# Substitutions in a minibinder against 5-hydroxyisourate hydrolase

This site on bacterial 5-hydroxyisourate hydrolase poses a problem of mixed chemistry. Its strands and loops set leucines and a proline among histidines, charged side chains and exposed backbone. A binder has to cover the greasy parts while compensating any polar group that it takes away from water.

Target sequence: MATISTHILDTSSGAPASGVAVCLEVQNNDESWQELSHAWTDQDGRVKPFFLVEQPVGEGSYRLVFDTEPYYSSLSLDCFYPQVTVAFKITDSSQHYHVPLLISPYGYSTYRGS

Starting minibinder, 69 residues: PNFYQAVAAAVRIDESPNPDLEETRFYIGEARGMIARKKAAGSQFDMWDAQLGEIFLRQLQRVLARLEQ

The two are predicted to dock like this:
Amino acid sequence: MATISTHILDTSSGAPASGVAVCLEVQNNDESWQELSHAWTDQDGRVKPFFLVEQPVGEGSYRLVFDTEPYYSSLSLDCFYPQVTVAFKITDSSQHYHVPLLISPYGYSTYRGS
Amino acid sequence: PNFYQAVAAAVRIDESPNPDLEETRFYIGEARGMIARKKAAGSQFDMWDAQLGEIFLRQLQRVLARLEQ
Repeated sequence: MATISTHILDTSSGAPASGVAVCLEVQNNDESWQELSHAWTDQDGRVKPFFLVEQPVGEGSYRLVFDTEPYYSSLSLDCFYPQVTVAFKITDSSQHYHVPLLISPYGYSTYRGS
Repeated sequence: PNFYQAVAAAVRIDESPNPDLEETRFYIGEARGMIARKKAAGSQFDMWDAQLGEIFLRQLQRVLARLEQ
């Protein structure tokens, strides 16, 4: 079964984004989304070693939902994004999927870690 | 600068309408050194950091190419 992790870097401060709530969801056949897990990033800005799930992670469509606005509010900064959602596919359930987020108050990027 | 500070500097340089040539060269050097150290350390977290560094090294190299045009 697959495993999923993330890492959040706040590029405006040059520091890891600690304490960010992140929800992992899977898309059901009816295209609705079901929560599999949620976590908060640690002091290094990571969910590690991976999200803890109660059911196997197989092939399918998944997303991470990052609660970025409360993070920036705690820093007394306005964030353009109420949250950031990154969807991705799992086609090989034997792999680990590292899906990091680079974020600032007005921009973000993501990529698949190898 | 530490690794995360170097990544943030690379983002700032890439977004700048008028990036500084010497600063760009400096962070290219820093990125190369940090990538090499992360690969040598070799943990999975280090390898993910190295990949991130390579993304920003490539971006900085594109900025440098424009500045040396």

The binder meets the site with helices 1 and 3. All structures and binding changes here are computed predictions, and none is measured. Each mutant is made from and compared with the reference, the best design up to that point.

## 1. L52→A

The L52→A mutant shows poorer predicted binding. In the starting design, L52 on helix 3 rests against the target's L102 and Y111. With alanine the binder cannot be placed reliably, perhaps because a methyl group leaves that hydrophobic patch uncovered.

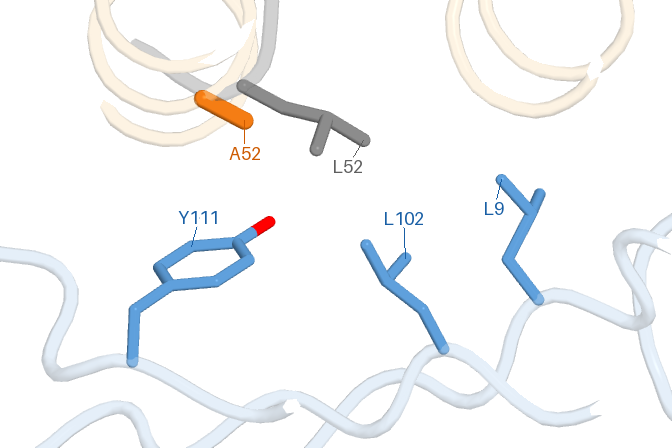
L52→A near target L9, L102 and Y111, with the old side chain in gray, the new one in orange and target residues in blue. Only one of the repeated predictions is pictured each time, with dashes for its possible hydrogen bonds; the text follows the consensus of the predictions, so the two can differ.

## 2. Q5→H

For Q5→H, the computed change in binding is a decrease. Q5 on helix 1 only grazes target G14, yet the histidine mutant has no dependable pose. So marginal a contact does not explain the loss.

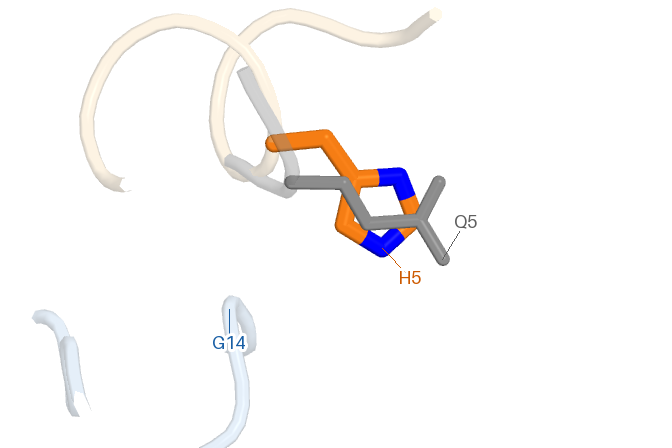
Q5→H beside target G14.

## 3. A8→S

As for A8→S, the binder is predicted to end up binding worse. A8 on helix 1 lies against target T11, and serine leaves the docking uncertain. The added hydroxyl may be costly to bury in a small nonpolar contact.

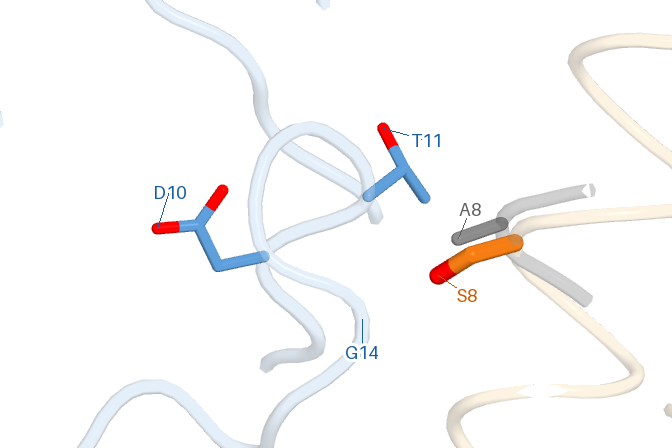
A8→S with target D10, T11 and G14.

## 4. D49→N

D49→N sharply lowers the predicted affinity. D49 on helix 3 forms a salt bridge with target R46, and the mutant yields no trustworthy complex. Asparagine keeps nearly the same shape, which points to the negative charge as the important feature.

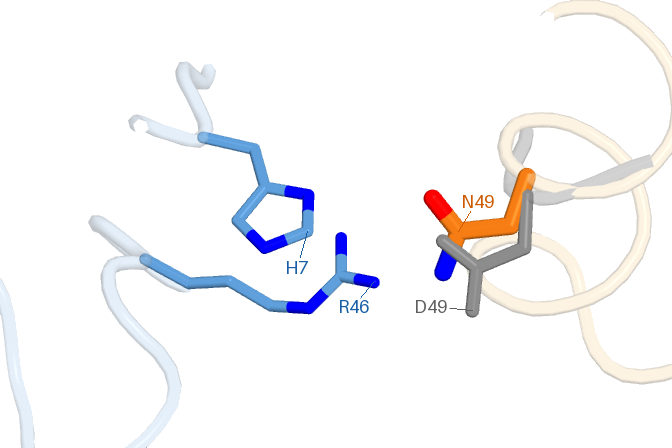
D49→N, laid onto the reference pose, with target H7 and R46.

## 5. L52→Y

Relative to the reference, L52→Y greatly weakens the modelled association. Leucine's fit against target L102 and Y111 gives way to an unresolved binding mode. Since alanine also loses, I suspect a space suited to leucine, where a rigid phenol is too bulky.

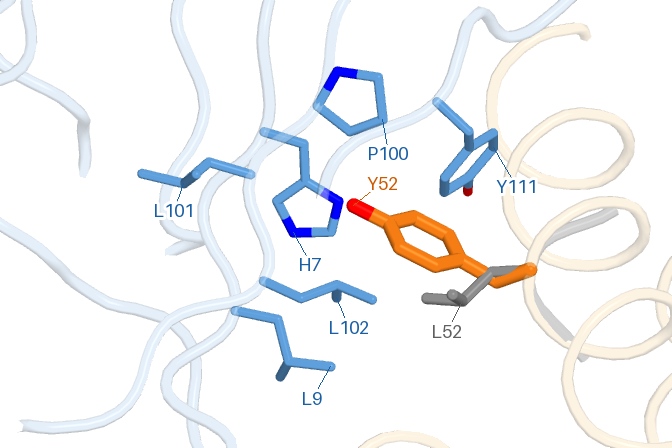
L52→Y among target H7, L9, P100, L101, L102 and Y111.

## 6. Q51→S

The Q51→S mutant is expected to bind less well. Q51 on helix 3 hydrogen-bonds to the backbone of target R112 and S114 and lies along G113 and S114. The mutant's placement is uncertain, but serine is probably too short to reach that loop.

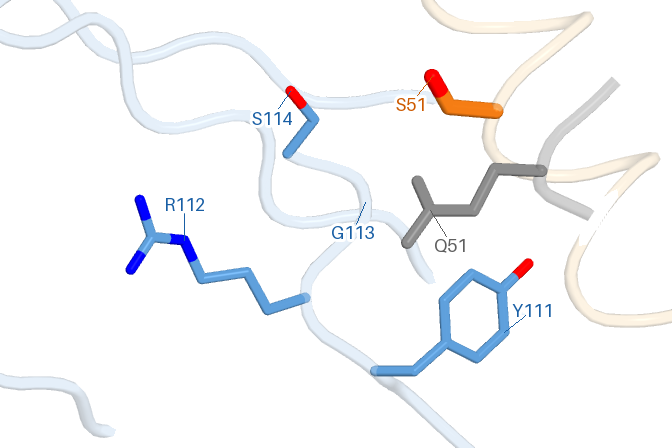
Q51→S beside target Y111, R112, G113 and S114.

## 7. D49→S

The predicted effect of D49→S is a large decrease in binding. The carboxylate that pairs with target R46 is again removed, and no convincing pose emerges. Together with asparagine, serine suggests that neutral hydrogen-bonding groups cannot stand in for this ion pair.

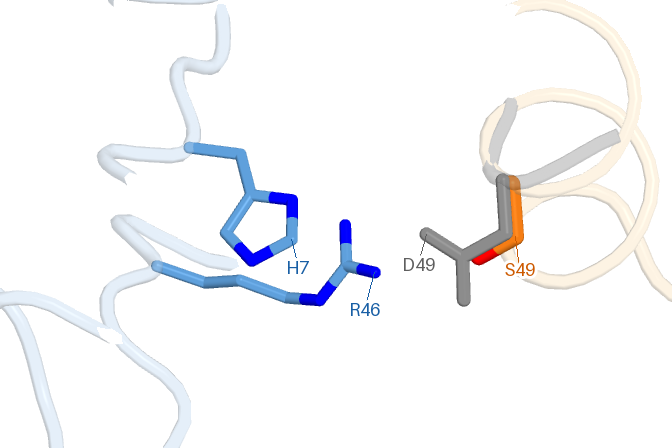
D49→S, superimposed on the reference pose, with target H7 and R46.

## 8. F45→D

With F45→D, the binder ends up binding far better in the prediction. F45 on helix 3 leans on target R46 and K48. Aspartate still packs against R46 and now forms salt bridges with R46 and K48, so these cations appear to prefer a complementary charge to an aromatic ring. This mutant replaces the starting design as the reference.

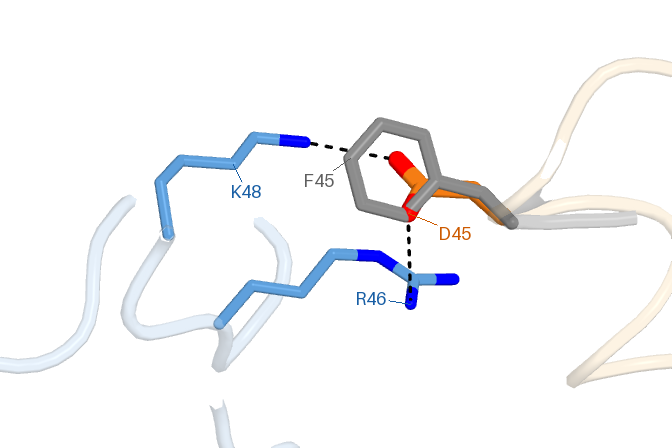
F45→D with target R46 and K48.

## 9. A6→I

A6→I raises the predicted affinity. Neither residue at this helix 1 position touches the target steadily, but contacts shift elsewhere. Binder F3 gains target L9, and binder Y4 gains target G14 and A15, while the binder's W48 and Q51 stop packing against target G113 and S114, respectively. The effect looks indirect, possibly a change in how helix 1 is seated. I6 joins D45 in the reference.

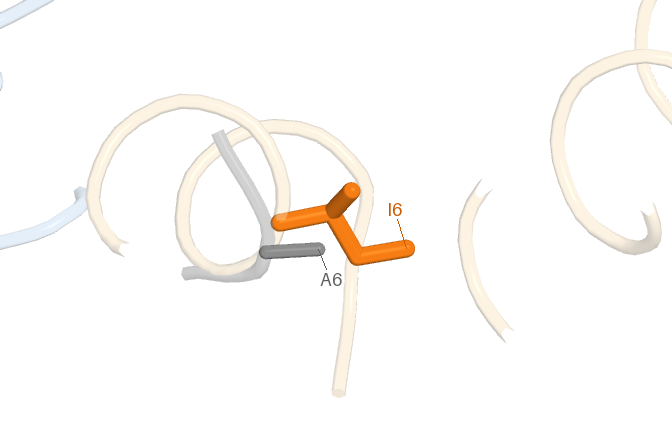
A6→I, with no target residue near enough to be drawn.

## 10. D45→L

Against the new reference, D45→L weakens the computed association. Leucine stays in contact with target R46 but cannot keep the salt bridges to R46 and K48. Nonpolar packing apparently supplies only part of what aspartate provides.

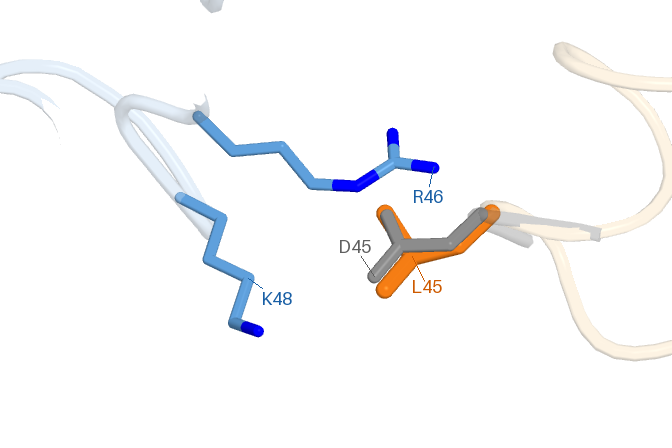
D45→L beside target R46 and K48.

## 11. F56→M

The F56→M mutant shows better predicted binding. In the reference, F56 on helix 3 packs against target L102 and Y111, whereas methionine merely brushes L102. Meanwhile binder Q51 recovers its hydrogen bond to the backbone of target R112, which had lapsed in the reference. A slimmer, flexible side chain may let the helix settle better against that loop. M56 is carried forward.

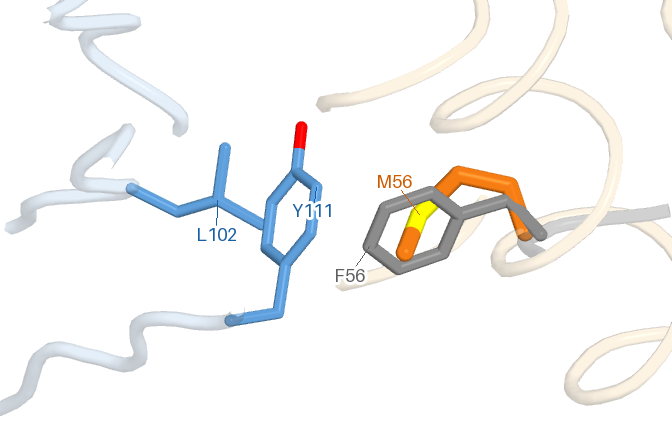
F56→M with target L102 and Y111.

## 12. L52→S

For L52→S, predicted binding goes down. Leucine now touches target L9 as well as L102 and Y111, and serine trades that packing for a hydrogen bond to Y111. Binder W48 gains a hydrogen bond to the backbone of target S114, while binder Q51 loses its bond to target R112. The new polar contacts seem not to repay these losses.

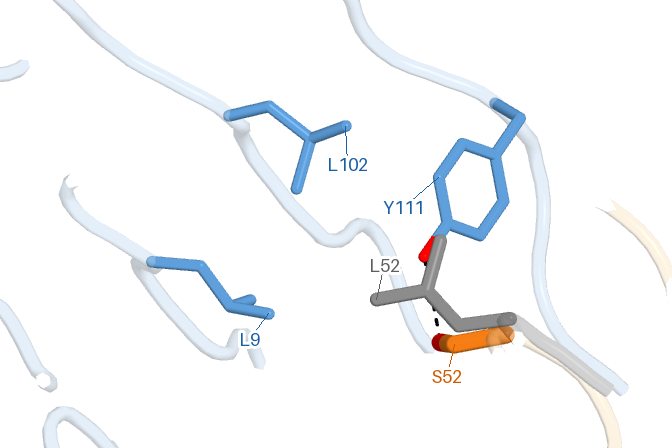
L52→S among target L9, L102 and Y111.

## 13. Y4→M

As for Y4→M, the binder is expected to bind far worse. Y4 on helix 1 nestles against target H7, L9, A15 and P16, and hydrogen-bonds to H7 and the backbone of target D44. Methionine retains L9, A15 and P16 but loses H7 and D44 altogether, suggesting that hydrophobic bulk alone is insufficient.

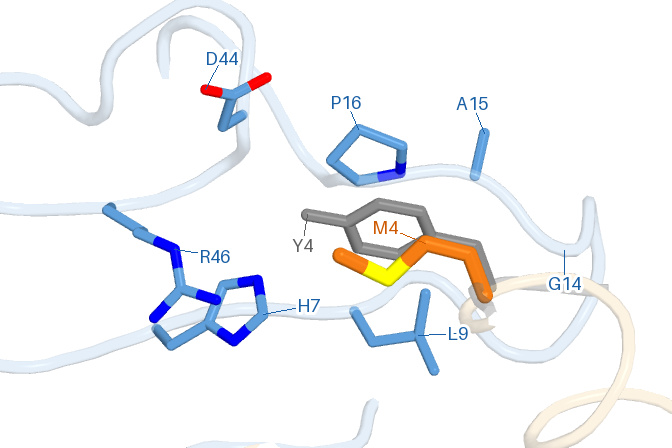
Y4→M with target H7, L9, G14, A15, P16, D44 and R46.

## 14. Q5→H

Made in the current reference, Q5→H again lowers the modelled affinity. This time there is a pose to inspect: histidine packs against target G14, which glutamine only skims, and binder Y4 also picks up G14. The added contacts leave the loss unexplained.

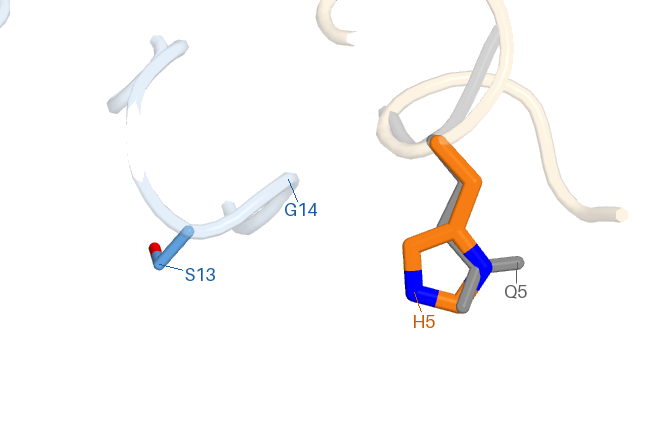
Q5→H near target S13 and G14.

## 15. Y4→F

Compared with the reference, Y4→F weakens the predicted association. The ring keeps its packing against target H7, L9, A15 and P16, but the hydrogen bonds to target H7 and the D44 backbone disappear. This isolates the hydroxyl's contribution, and the milder loss than with methionine suggests that the ring matters too.

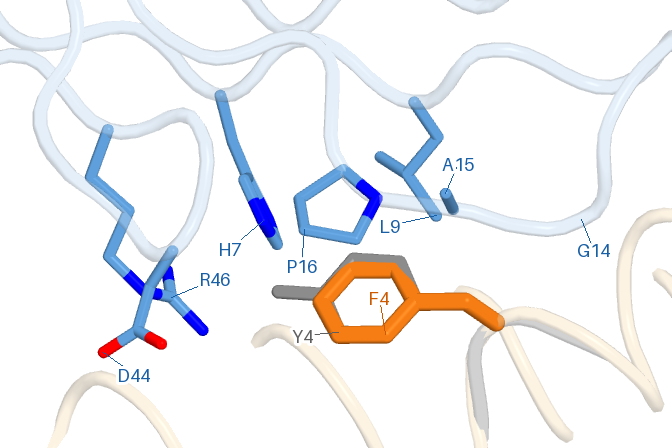
Y4→F with target H7, L9, G14, A15, P16, D44 and R46.

## 16. D45→V

The D45→V mutant shows much poorer computed binding. Valine gives up the salt bridges to target R46 and K48 and scarcely reaches R46, and binder Q51 loses its bond to the target's R112 backbone. Short and β-branched, valine may fare worse than leucine because it forfeits packing as well as charge.

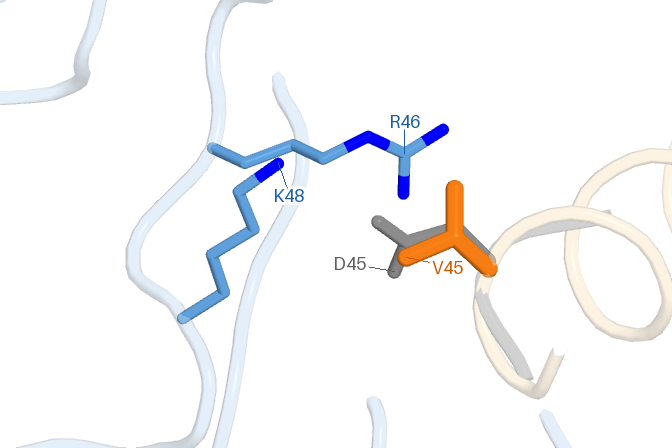
D45→V next to target R46 and K48.

## 17. D45→K

The predicted change for D45→K is a steep fall in binding. No reliable complex is found once the salt-bridging aspartate becomes lysine. Repulsion from target R46 and K48 is the likely cause.

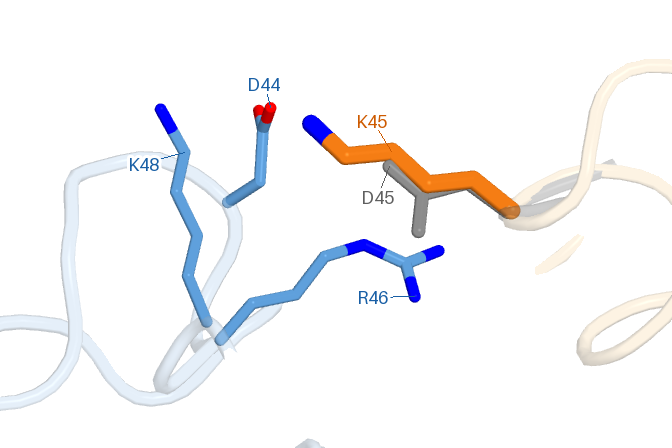
D45→K with target D44, R46 and K48.

## 18. W48→S

With W48→S, the binder comes out far weaker in the prediction. W48 on helix 3 spreads its indole against target H96 and H98. Serine offers a hydrogen bond to H98 instead, apparently a poor exchange for that broad surface.

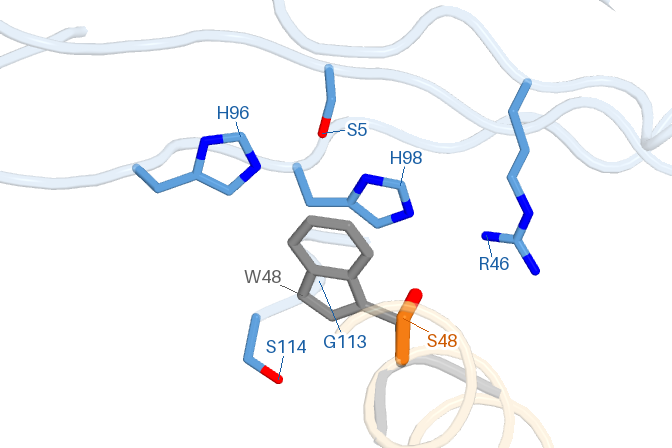
W48→S among target S5, R46, H96, H98, G113 and S114.

## 19. W48→T

W48→T greatly lowers the expected affinity. The indole that covers target H96 and H98 is gone, and the binder's position becomes uncertain. Like serine, threonine is probably much too small and polar to replace it.

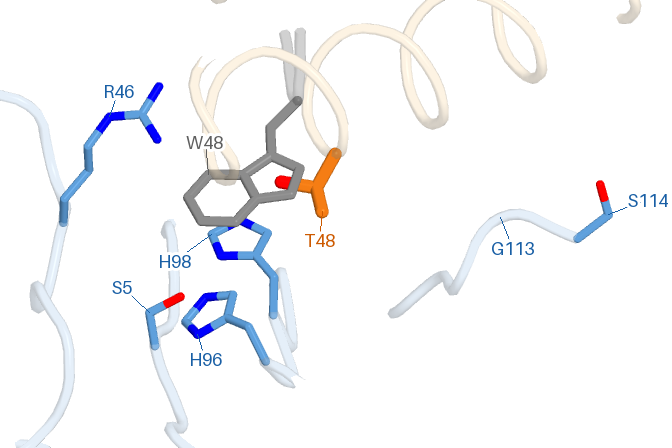
W48→T among target S5, R46, H96, H98, G113 and S114.

## What this target wants from a binder

The best design in the series is A6→I + F45→D + F56→M. It has a confidently modelled interface and far better predicted binding than the start.

Final sequence: PNFYQIVAAAVRIDESPNPDLEETRFYIGEARGMIARKKAAGSQDDMWDAQLGEIMLRQLQRVLARLEQ

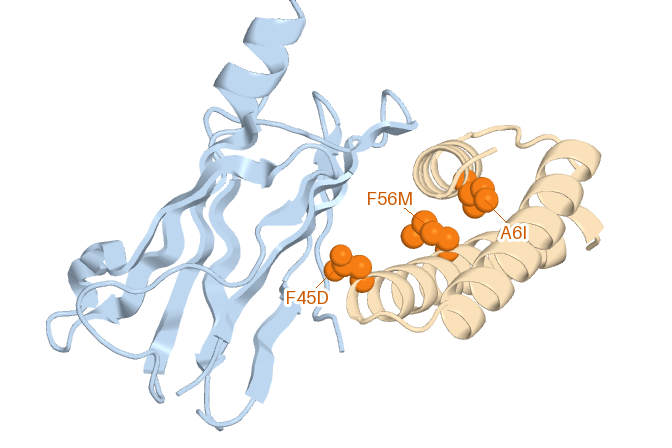
The final complex, with the target in pale blue, the binder in pale orange and the side chains that differ from the start as orange spheres.

On helix 3, the predictions favor aspartate at binder position 45, facing target R46 and K48, and at position 49, facing R46. They also favor tryptophan at 48 against the target's H96 and H98, glutamine at 51 to reach the target's loop backbone, and leucine at 52 on the patch formed by target L9, L102 and Y111. At 56, methionine is preferred to phenylalanine despite touching less.

On helix 1, they favor tyrosine at position 4, for both its ring and its hydroxyl, and isoleucine over alanine at 6, away from direct contact. Binder F3 and V7 cover target L9, and binder A8 and V11 meet target T11, while I55 on helix 3 rests on target Y111. Of these supporting residues, only A8 is varied here.

The changes to avoid, by these predictions, are neutralizing either aspartate, placing a cation at 45, putting a small polar residue at 48 or 51, and giving 52 a small side chain or a bulky tyrosine. Histidine at 5 and serine at 8 are also disfavored. At both 48 and 52, a new hydrogen bond does not make up for lost nonpolar packing.